Target, a helix-turn-helix transcriptional regulator from Solirubrobacterales (possibly one domain of it): MDAKFQLAANLRRLRKERCWSQEMLAHFAGLHPTEVSRLERGLREPRLRTVMQVAAALKVPVQELIAPPEVVPEPEPVG

Starting antibody Fv, heavy and light variable domains: VH: QVQLVQSGAEVKKPGSSVKVSCKASGGTFSSYGFSWVRQAPGQGLEWMGGILPILDYTNYAQKFQGRVTITADESTSTAYMELSSLRSEDTAVYYCARALRPLSLLGSLAVWGQGTMVTVSS VL: QSVLTQPPSVSGAPGQRVTISCTGGNSNIGDDSDVHWYQQLPGAAPKLLIYGNNRRPSGVPDRFSGSQSGTSASLAITGLQADDEADYYCQSLDSKLLGAFFGGGTQLTVL

The two are predicted to dock like this:
């Protein structure tokens, strides 16, 4: 298992579920947009602090970012 | 079930402002993104901006920057859109829409209000 | 100004398959931004038809499908019915213009 590719896939999935741009994710995480881009392309080995910052921004536990990628869950039905 | 109910139709003079309300019923309000989308008669949909209250974040389309203000009142579960310096070209139906998932803003607009007709005429 | 281009109209006979294209660029569909599709029946508010390129919300029949490749997306409608006569809009975010954007819309006529 290669953690940087799992992080890249999970970041991309969670950001896309929120219909956020990479700039929005960077803004909420306190990161530079180029750092988010590199993380999502698997071009950067993440520091723990960086993982914690993006987890906080996405409002998910750190485990969700480092776990094997999962199928996107179905949203709650709208009325 | 989530429903969005908008304020009633308005007739405005050029140069004035309009403020449209969008009251959400059912479900959690602050964790969802709300967008404002307008449609001039016979024209397509145009995104104006949106708000994601839980992150204290508002985003405006560049075309409306400086004329549009989008706010939310969590205590009444109501989003607002105010458009100032109205022109005849602002005559349109104004929709509010809520995103499908919590924390989402710039897409997947799953729940729509009934629309509010704003007519700008002298 | 629409950054997403759709044909102004398409038509098909009942039972046929039609597709509606949505062409963007490198700062939206080509920049890993998902495409969402909306149906607007005459006199009605828009309705979310497809989200995340190819996912259907509850209540949308599987004869509606979406796909994305490169800088373009496509909505396919099979088993065309008279009630499908409507306007269809694609939507994606754009990272350069920093917002959400709709295509110009496509009027589907059922012959």
């Amino acid at each position: 298992m290669d953690a940087k590719f799992q992080l890249a896939a999970n970041l991309r999935r969670l950001r896309k579920e929120r219909c956020w741009s990479q700039e929005m994710l960077a803004h909420f995480a306190g990161l530079h947009p180029t750092e988010v881009s590199r993380l999502e392309r698997g071009l950067r080995e993440p520091r723990l602090r960086t993982v914690m910052q993006v987890a906080a921004a996405l409002k998910v536990p750190v485990q969700e970012l480092i776990a094997p990628p999962e199928v996107v869950p179905e949203p709650e039905p709208v009325g | 079930q989530v429903q969005l109910v908008q304020s009633g139709a308005e007739v405005k003079k050029p140069g004035s402002s309009v403020k449209v309300s969008c009251k959400a019923s059912g479900g959690t309000f602050s964790s969802y993104g709300f967008s404002w989308v307008r449609q001039a008669p016979g024209q397509g949909l145009e995104w104006m901006g949106g708000i994601l209250p839980i992150l204290d974040y508002t985003n405006y389309a560049q075309k409306f920057q400086g004329r549009v203000t989008i706010t939310a009142d969590e205590s009444t579960s109501t989003a607002y859109m105010e458009l100032s310096s109205l022109r005849s070209e602002d005559t349109a139906v104004y929709y509010c829409a809520r995103a499908l998932r919590p924390l989402s803003l710039l897409g997947s607009l799953a729940v729509w209000g009934q629309g509010t007709m704003v007519t700008v005429s002298s | 100004q629409s950054v997403l281009t759709q044909p102004p109209s398409v038509s098909g006979a009942p039972g046929q398959r039609v597709t509606i294209s949505c062409t963007g660029g490198n700062s939206n569909i080509g920049d890993d931004s998902d495409v969402h599709w909306y149906q607007q029946l005459p006199g009605a508010a828009p309705k979310l038809l497809i989200y995340g390129n190819n996912r259907r919300p509850s209540g949308v029949p599987d004869r509606f499908s979406g796909s994305q490749s490169g800088t373009s997306a496509s909505l396919a409608i099979t088993g065309l019915q008279a009630d499908d006569e409507a306007d269809y809009y694609c939507q994606s975010l754009d990272s350069k213009l920093l917002g959400a954007f709709f295509g110009g819309g496509t009027q589907l006529t059922v012959l």

The site covers the target's helical residues Arg12, Arg15 to Arg18, Gln22 to Met24, His27 and Phe28, and loop residues Cys19 to Ser21 and Lys59. At the start, heavy CDR-H3 hydrogen-bonds to Arg18, Cys19 and Trp20, CDR-H2 lies against Met24 and Phe28, and light CDR-L1 faces the basic residues. Both chains also touch the target's tail, from Val72 to Val78.

Every structure and outcome here comes from computed predictions of the interface, with no affinity measured. Numbering is sequential along each chain; residues marked heavy or light are the antibody's, and the rest are the target's. Each mutant is built on and compared with the template, the best design so far.

Heavy p.Leu106Val with heavy p.Val111Ile, both in CDR-H3, is predicted to weaken binding greatly. In the template, heavy Leu106 makes a main-chain hydrogen bond with Cys19 and rests against Cys19 and Met24, while heavy Val111 touches Val78. The mutant cannot be placed reliably. A shorter, beta-branched valine may fail to reach Met24, though either swap could be responsible.

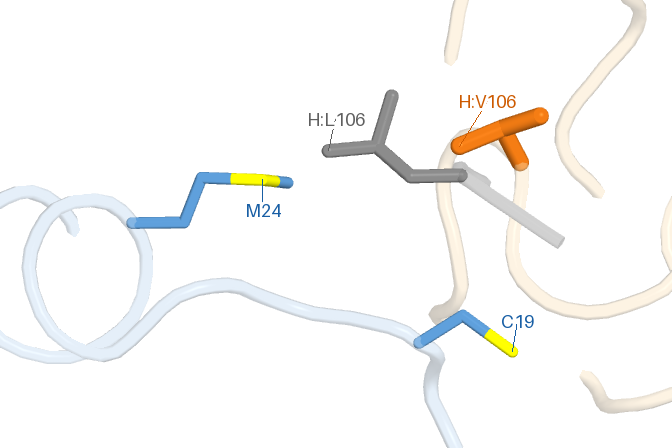
Heavy p.Leu106Val laid onto the template's pose near Cys19 and Met24, with the old side chain gray, the new one orange and target residues blue. Each close-up shows one of several predicted models, with close polar atoms joined by dashes; some don't hold up in repeat predictions, and the text doesn't count them.

Heavy p.Phe34Ile, p.Leu100Lys and p.Arg101Thr together give a mutant predicted to bind far more weakly. Heavy position 34, in CDR-H1, has no lasting contact either way. In CDR-H3, heavy Lys100 loses the leucine's contact with Pro75, and heavy Thr101 only grazes Glu17, giving up the arginine's hold on Pro73 and Pro75. The main-chain bonds from heavy Leu105 to Arg18 and heavy Leu106 to Cys19 also vanish, suggesting a disturbed loop.

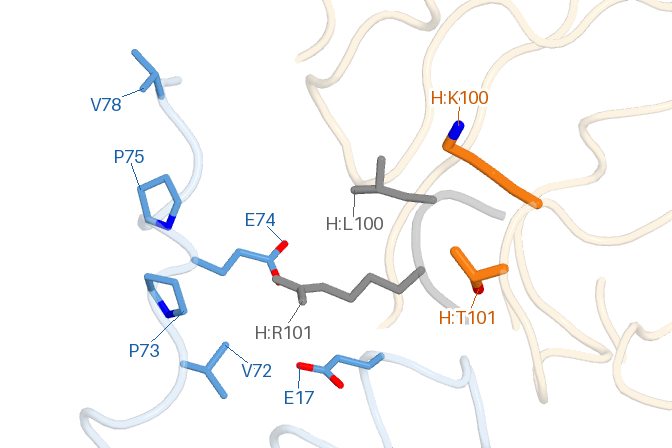
Heavy p.Arg101Thr and p.Leu100Lys, with Glu17 and tail residues including Pro73 and Pro75.

Combining heavy p.Ser108Gly, light p.His36Asn and light p.Tyr51Phe is predicted to weaken binding sharply. Heavy Ser108 and light His36 only brush Cys19 in the template, and light Tyr51, a framework residue, leans on Pro75. No dependable pose emerges. Such modest contacts explain little, although glycine could loosen CDR-H3.

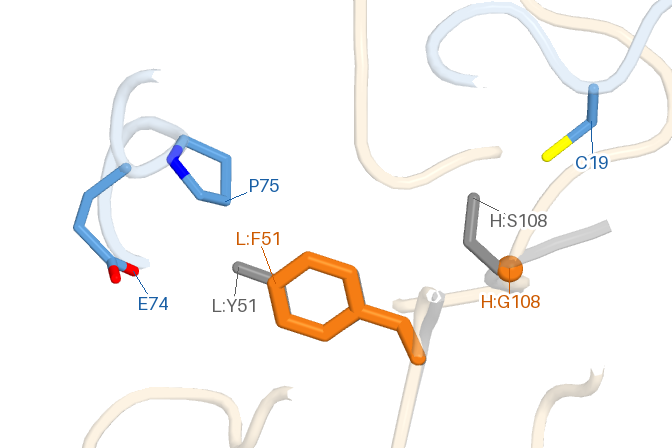
Light p.Tyr51Phe and heavy p.Ser108Gly laid onto the template's pose, with Cys19, Glu74 and Pro75.

With heavy p.Leu55Lys and p.Leu100Gly, the mutant is predicted to bind more weakly. Heavy Lys55, in CDR-H2, keeps the leucine's contacts with Trp20 and Phe28 and bonds to the Ala57 backbone, but leaves Lys59, perhaps through charge repulsion. Heavy Gly100 trades Pro75 for a main-chain bond with Val78. Light Asp31 gains a backbone bond to Lys16, but light Asp32 loses its salt bridge there, and CDR-H3 loses its main-chain pairing with Arg18 and Cys19.

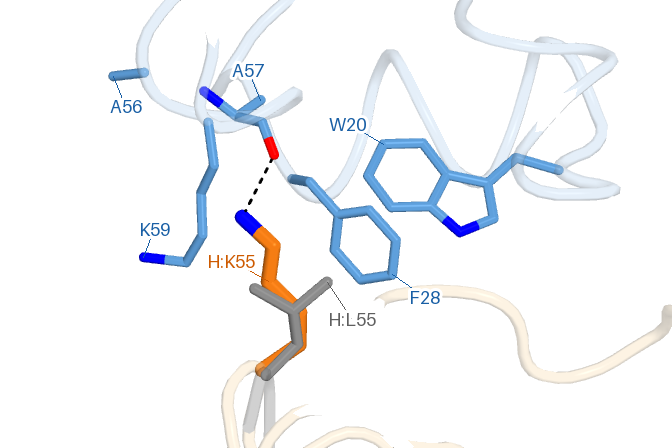
Heavy p.Leu55Lys among Trp20, Phe28, Ala57 and Lys59.

Heavy p.Leu55Glu plus heavy p.Ser104Phe is predicted to weaken binding by a wide margin, and the complex has no trustworthy arrangement. Glutamate could in principle pair with Lys59, but it brings charge to the aromatic surface of Trp20 and Phe28. Phenylalanine cannot make the hydrogen bond from heavy Ser104 to the Arg18 backbone. Either could account for the result.

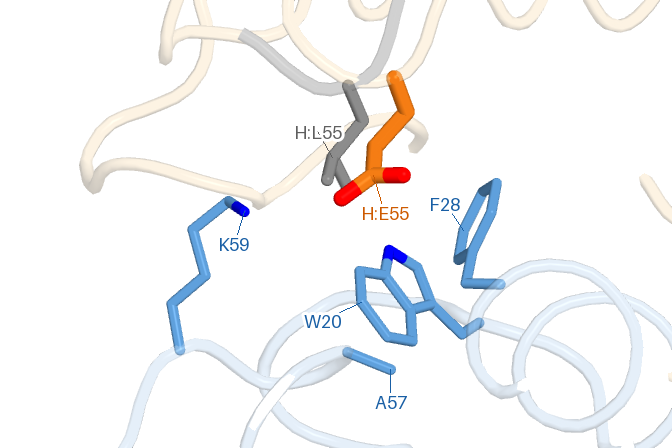
Heavy p.Leu55Glu with Trp20, Phe28, Ala57 and Lys59.

The mutant carrying heavy p.Ala110Glu and light p.Arg55Val is predicted to bind much more weakly. Heavy Glu110, in CDR-H3, meets Val78 more fully than alanine does. In CDR-L2, however, light Val55 has no side-chain donor to replace the arginine's bond to the Val72 backbone. Light Leu93 also comes away from Cys19 and Trp20, so the cost may extend beyond the tail.

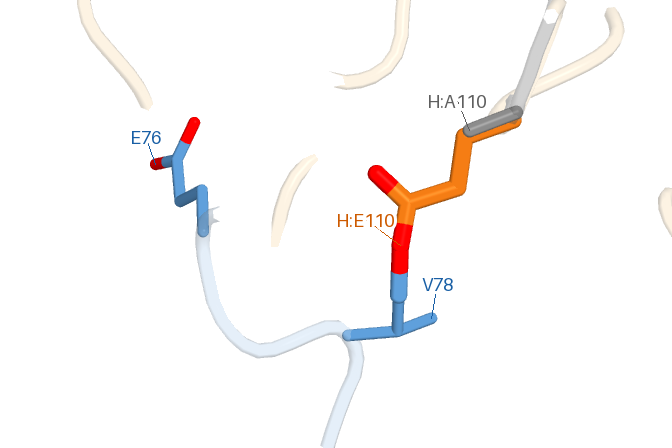
Heavy p.Ala110Glu beside Glu76 and Val78.

For heavy p.Tyr57Phe with heavy p.Arg101Thr, the prediction is much weaker binding. In the template, heavy Tyr57 of CDR-H2 covers Met24, His27 and Phe28, and heavy Arg101 spans Glu17 and the tail. The mutant keeps the ring but loses its hydroxyl, along with the arginine's reach and charge. Its pose is too uncertain to show which matters.

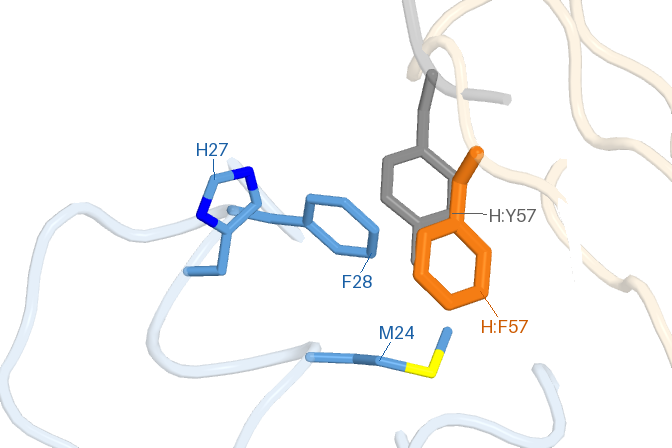
Heavy p.Tyr57Phe with Met24, His27 and Phe28.

Heavy p.Ser108Lys, heavy p.Ala110Glu and light p.Asp32Glu are together predicted to weaken binding. Heavy Lys108 reaches the Glu17 backbone and lies along Cys19, while heavy Glu110 only skims Val78. The longer light Glu32, in CDR-L1, keeps salt bridges with Arg12 and Lys16 but drops Arg15. Heavy Leu55 leaves Lys59, and light Leu93 leaves Cys19 and Trp20, as in the earlier mutant with heavy Glu110. The new contacts apparently do not compensate.

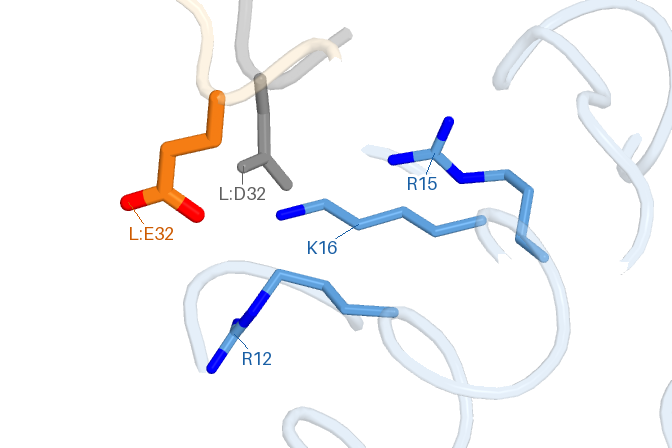
Light p.Asp32Glu facing Arg12, Arg15 and Lys16.

Heavy p.Pro102Ala paired with heavy p.Ser104Phe is predicted to bind far more weakly, with no credible placement. Heavy Pro102 hardly reaches Arg18, but its ring may hold CDR-H3 in shape. Heavy Phe104 again replaces a small hydrogen-bonding side chain with a bulky one. Both mutants carrying it fare badly, which casts suspicion on it without isolating it.

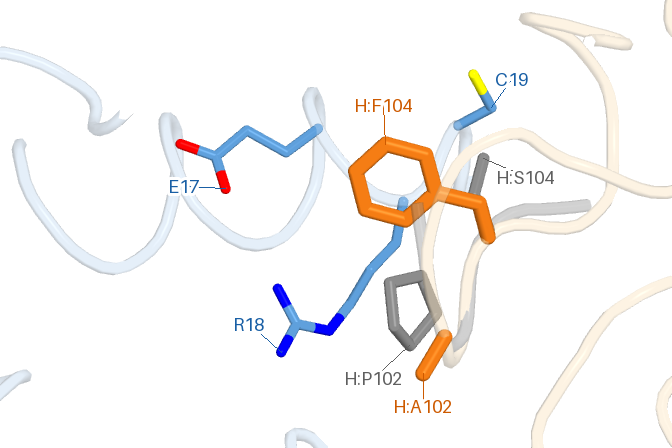
Heavy p.Ser104Phe and p.Pro102Ala near Glu17, Arg18 and Cys19.

A mutant with heavy p.Leu55Tyr, heavy p.Leu100Arg and light p.Leu98Lys is predicted to bind more weakly. Heavy Tyr55 retains Trp20, Phe28 and Lys59 and bonds to the Ala57 backbone, and light Lys98, in CDR-L3, forms a salt bridge with Glu23. Heavy Arg100 leaves Pro75 and only brushes Pro77. The pose shifts, bringing heavy Leu52 onto Phe28 and breaking the CDR-H3 main-chain pairing with Arg18 and Cys19. That loss may outweigh the local gains.

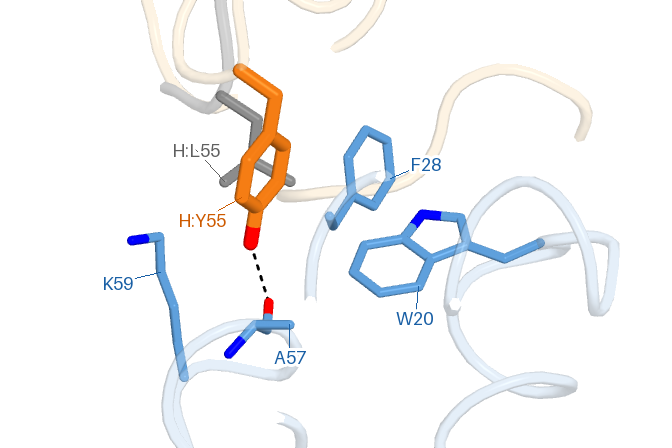
Heavy p.Leu55Tyr with Trp20, Phe28, Ala57 and Lys59.

Heavy p.Tyr32Glu, heavy p.Arg98Ile and light p.Asp32Tyr are together predicted to strengthen binding, and this mutant becomes the template. Light Tyr32 gives up the aspartate's salt bridges with Arg12, Arg15 and Lys16. Instead it lies across Arg15, Ser21 and Gln22, bonding to Arg15 through its own backbone and also to the backbone of Gln22. Heavy Leu106 gains Ser21 and light Asp34 settles against Lys16, while heavy Ile54 and Leu55 leave Lys59 and heavy Leu103 leaves Arg18. The tyrosine's broader fit is a plausible cause, but the heavy swaps, neither of which makes a lasting contact, could act through loop shape.

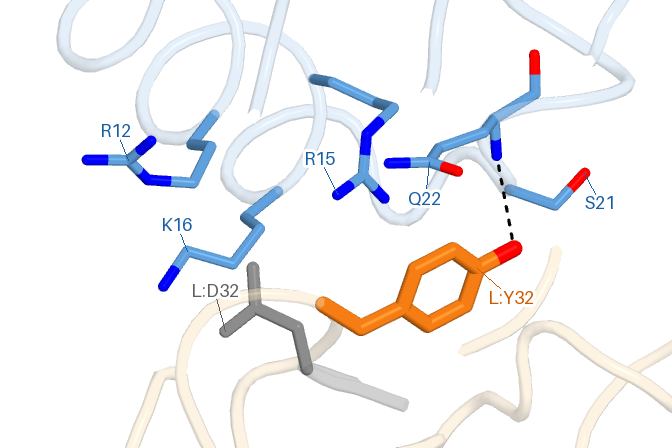
Light p.Asp32Tyr with Arg12, Arg15, Lys16, Ser21 and Gln22.

Adding light p.Leu93Gln and p.Leu98Asp, both in CDR-L3, gives a mutant predicted to bind more tightly, and both swaps carry forward in the template. Where leucine simply touches Trp20, the amide of light Gln93 hydrogen-bonds to the backbones of Trp20 and Ser21, a good match for an exposed loop. Light Asp98 puts a negative charge near Glu23, which would normally be unfavorable, and light Tyr32 loses Ser21. The glutamine seems the likelier source of the gain, though it is not tested alone.

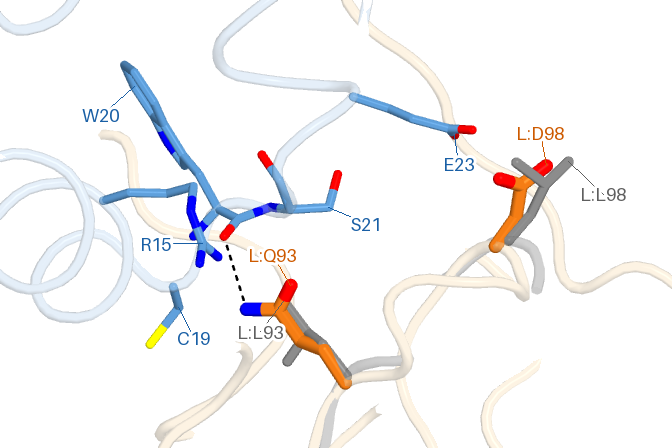
Light p.Leu93Gln and p.Leu98Asp, with Trp20, Ser21 and Glu23.

Heavy p.Tyr57Phe with light p.Asp34Glu is predicted to weaken binding. The antibody takes a different pose, in which heavy Phe57 keeps Met24 but exchanges His27 and Phe28 for Cys19 and Trp20. Light Glu34, in CDR-L1, forms a salt bridge with Arg13 instead of Lys16 and sits near the like charges of Glu17 and Glu64. Even these conservative swaps seem enough to unsettle the fit.

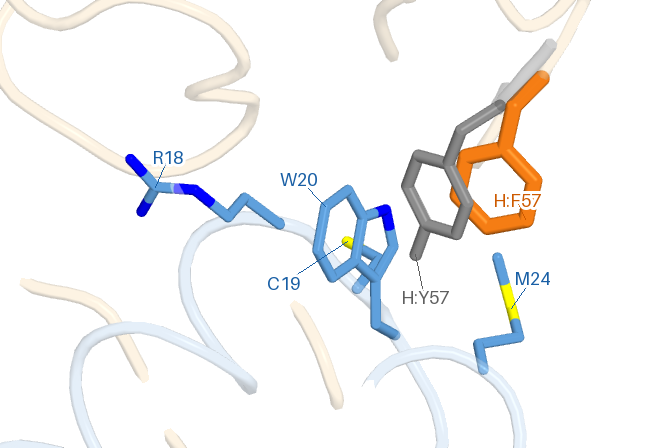
Heavy p.Tyr57Phe, with the template laid onto the new pose, near Arg18, Cys19, Trp20 and Met24.

The combination of heavy p.Leu106Tyr, heavy p.Gly107Ala and light p.Asp98Leu is predicted to bind much more weakly. Restoring light Leu98 removes the like charge near Glu23, yet no reliable pose is found. Tyrosine may be too large where heavy Leu106 meets Ser21 and Met24, and a methyl group at heavy position 107 could crowd Cys19 or strain the loop.

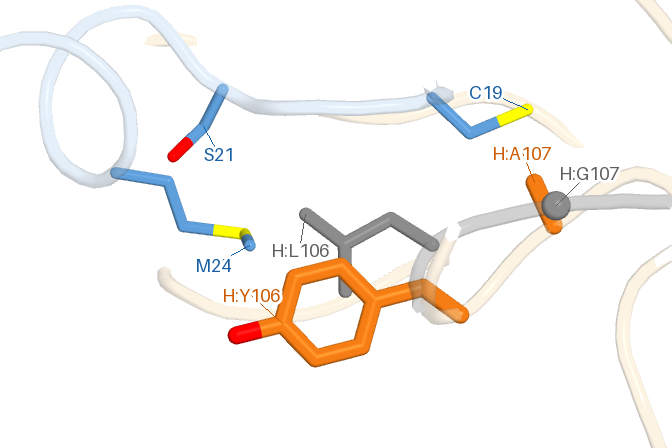
Heavy p.Leu106Tyr and p.Gly107Ala beside Cys19, Ser21 and Met24.

Heavy p.Tyr57Phe, light p.Gly30Val and light p.Asp34Asn are predicted to weaken binding severely, leaving the placement unresolved. Neutral asparagine cannot keep the salt bridge from light Asp34 to Lys16, and valine may distort the CDR-L1 backbone where light Gly30 bonds to that same lysine. Every mutant with heavy Phe57 loses ground, though always alongside other swaps.

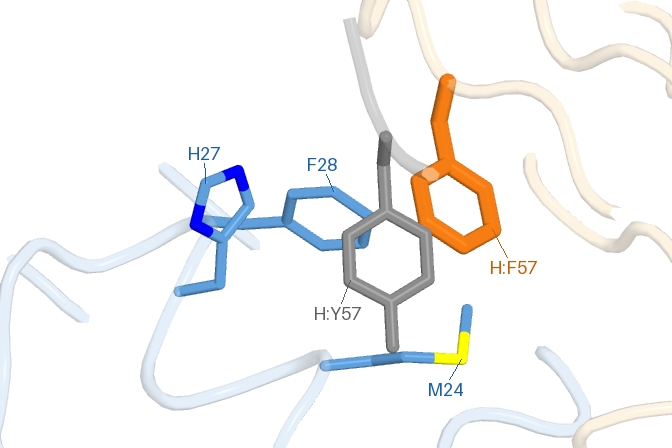
Heavy p.Tyr57Phe shown against Met24, His27 and Phe28.

With heavy p.Pro102Glu and light p.Asp31Gly, predicted binding is far weaker. In the template, light Asp31 of CDR-L1 lies against Arg12 and forms a salt bridge with it, which glycine cannot do. Heavy Pro102 has no lasting target contact, so its replacement may act through loop shape. The mutant yields no convincing pose to separate these effects.

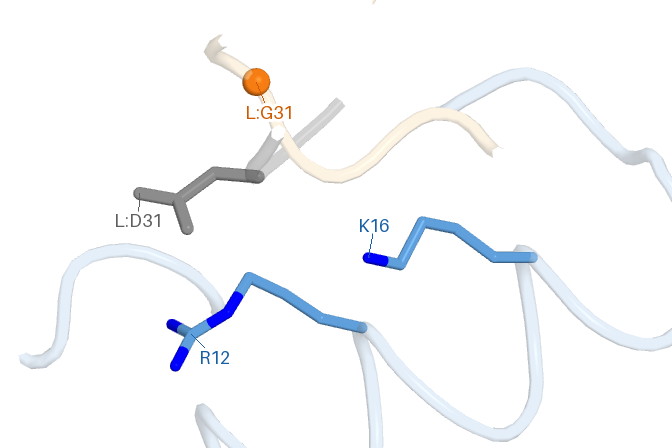
Light p.Asp31Gly laid onto the template's pose, near Arg12 and Lys16.

Heavy p.Arg101Val and p.Leu103Val, both in CDR-H3, give a mutant predicted to bind more weakly. Heavy Val101 grazes Glu17, as the arginine does by now, and also Val78. Heavy Val103 keeps the backbone bond to Trp20, and heavy Leu100 gains contact with Val78. These contacts do not explain the decline.

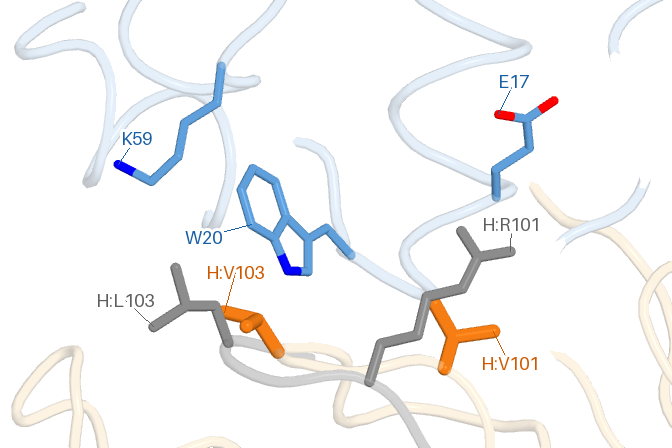
Heavy p.Leu103Val and p.Arg101Val, with Glu17, Trp20 and Lys59.

Heavy p.Leu105Val, light p.Gly30Ala and light p.Tyr32Asn are predicted to weaken binding greatly. Heavy Val105 leaves Met24 and only brushes Arg18. Light Ala30 loses the bond to Lys16, which the backbone of light Asn32 takes up in place of the tyrosine's contacts with Arg15 and Gln22. As the pose shifts, heavy Leu106 releases Cys19 and Ser21, and heavy Tyr57 leaves His27. Heavy-chain gains at Lys59, Trp20 and Glu17 apparently fall short of making up for this.

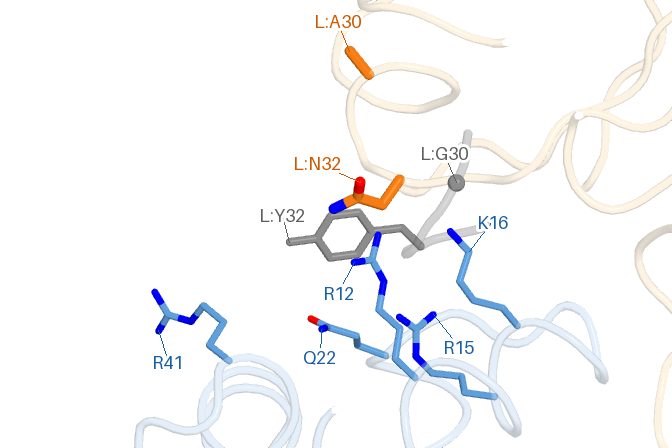
Light p.Tyr32Asn and p.Gly30Ala, with Arg12, Arg15, Lys16 and Gln22.

The best design overall carries heavy p.Tyr32Glu and p.Arg98Ile with light p.Asp32Tyr, p.Leu93Gln and p.Leu98Asp. It is predicted to bind more tightly than the start, with a moderately confident interface.

Final sequence: VH: QVQLVQSGAEVKKPGSSVKVSCKASGGTFSSEGFSWVRQAPGQGLEWMGGILPILDYTNYAQKFQGRVTITADESTSTAYMELSSLRSEDTAVYYCAIALRPLSLLGSLAVWGQGTMVTVSS VL: QSVLTQPPSVSGAPGQRVTISCTGGNSNIGDYSDVHWYQQLPGAAPKLLIYGNNRRPSGVPDRFSGSQSGTSASLAITGLQADDEADYYCQSQDSKLDGAFFGGGTQLTVL

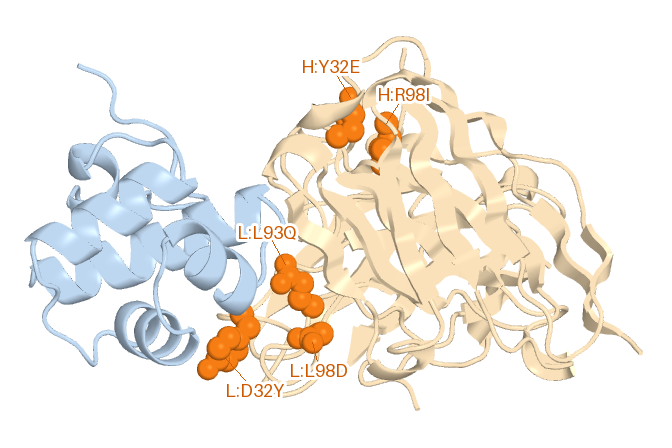
The whole final complex, with the target pale blue, the antibody pale orange and side chains that differ from the start as orange spheres.

For this target, the predictions favor a binder that hydrogen-bonds along Arg18 to Ser21. In CDR-H3, that means a small polar heavy Ser104 and the backbones of heavy Leu103 and Leu106, with an amide at light position 93 joining in. Next to this stretch, Met24, His27 and Phe28 suit hydrophobic cover from heavy Leu55, Leu105 and Leu106 and the ring of heavy Tyr57. The basic helix suits short acids at light positions 31 and 34, facing Arg12 and Lys16, with glycine at light position 30 and tyrosine at light position 32 against Arg15 and Gln22. The best design has no firm contact with the tail or Lys59, and it tolerates light Asp98 near Glu23.

The predictions argue against bulk at heavy position 104, shorter side chains at heavy positions 105 and 106, a larger one at heavy position 106, replacing heavy Pro102 or Tyr57, and neutralizing light Asp31 or Asp34. They also disfavor gaining a salt bridge at the cost of the main-chain bond to Cys19. Since every swap is tested in combination, each of these preferences remains an inference.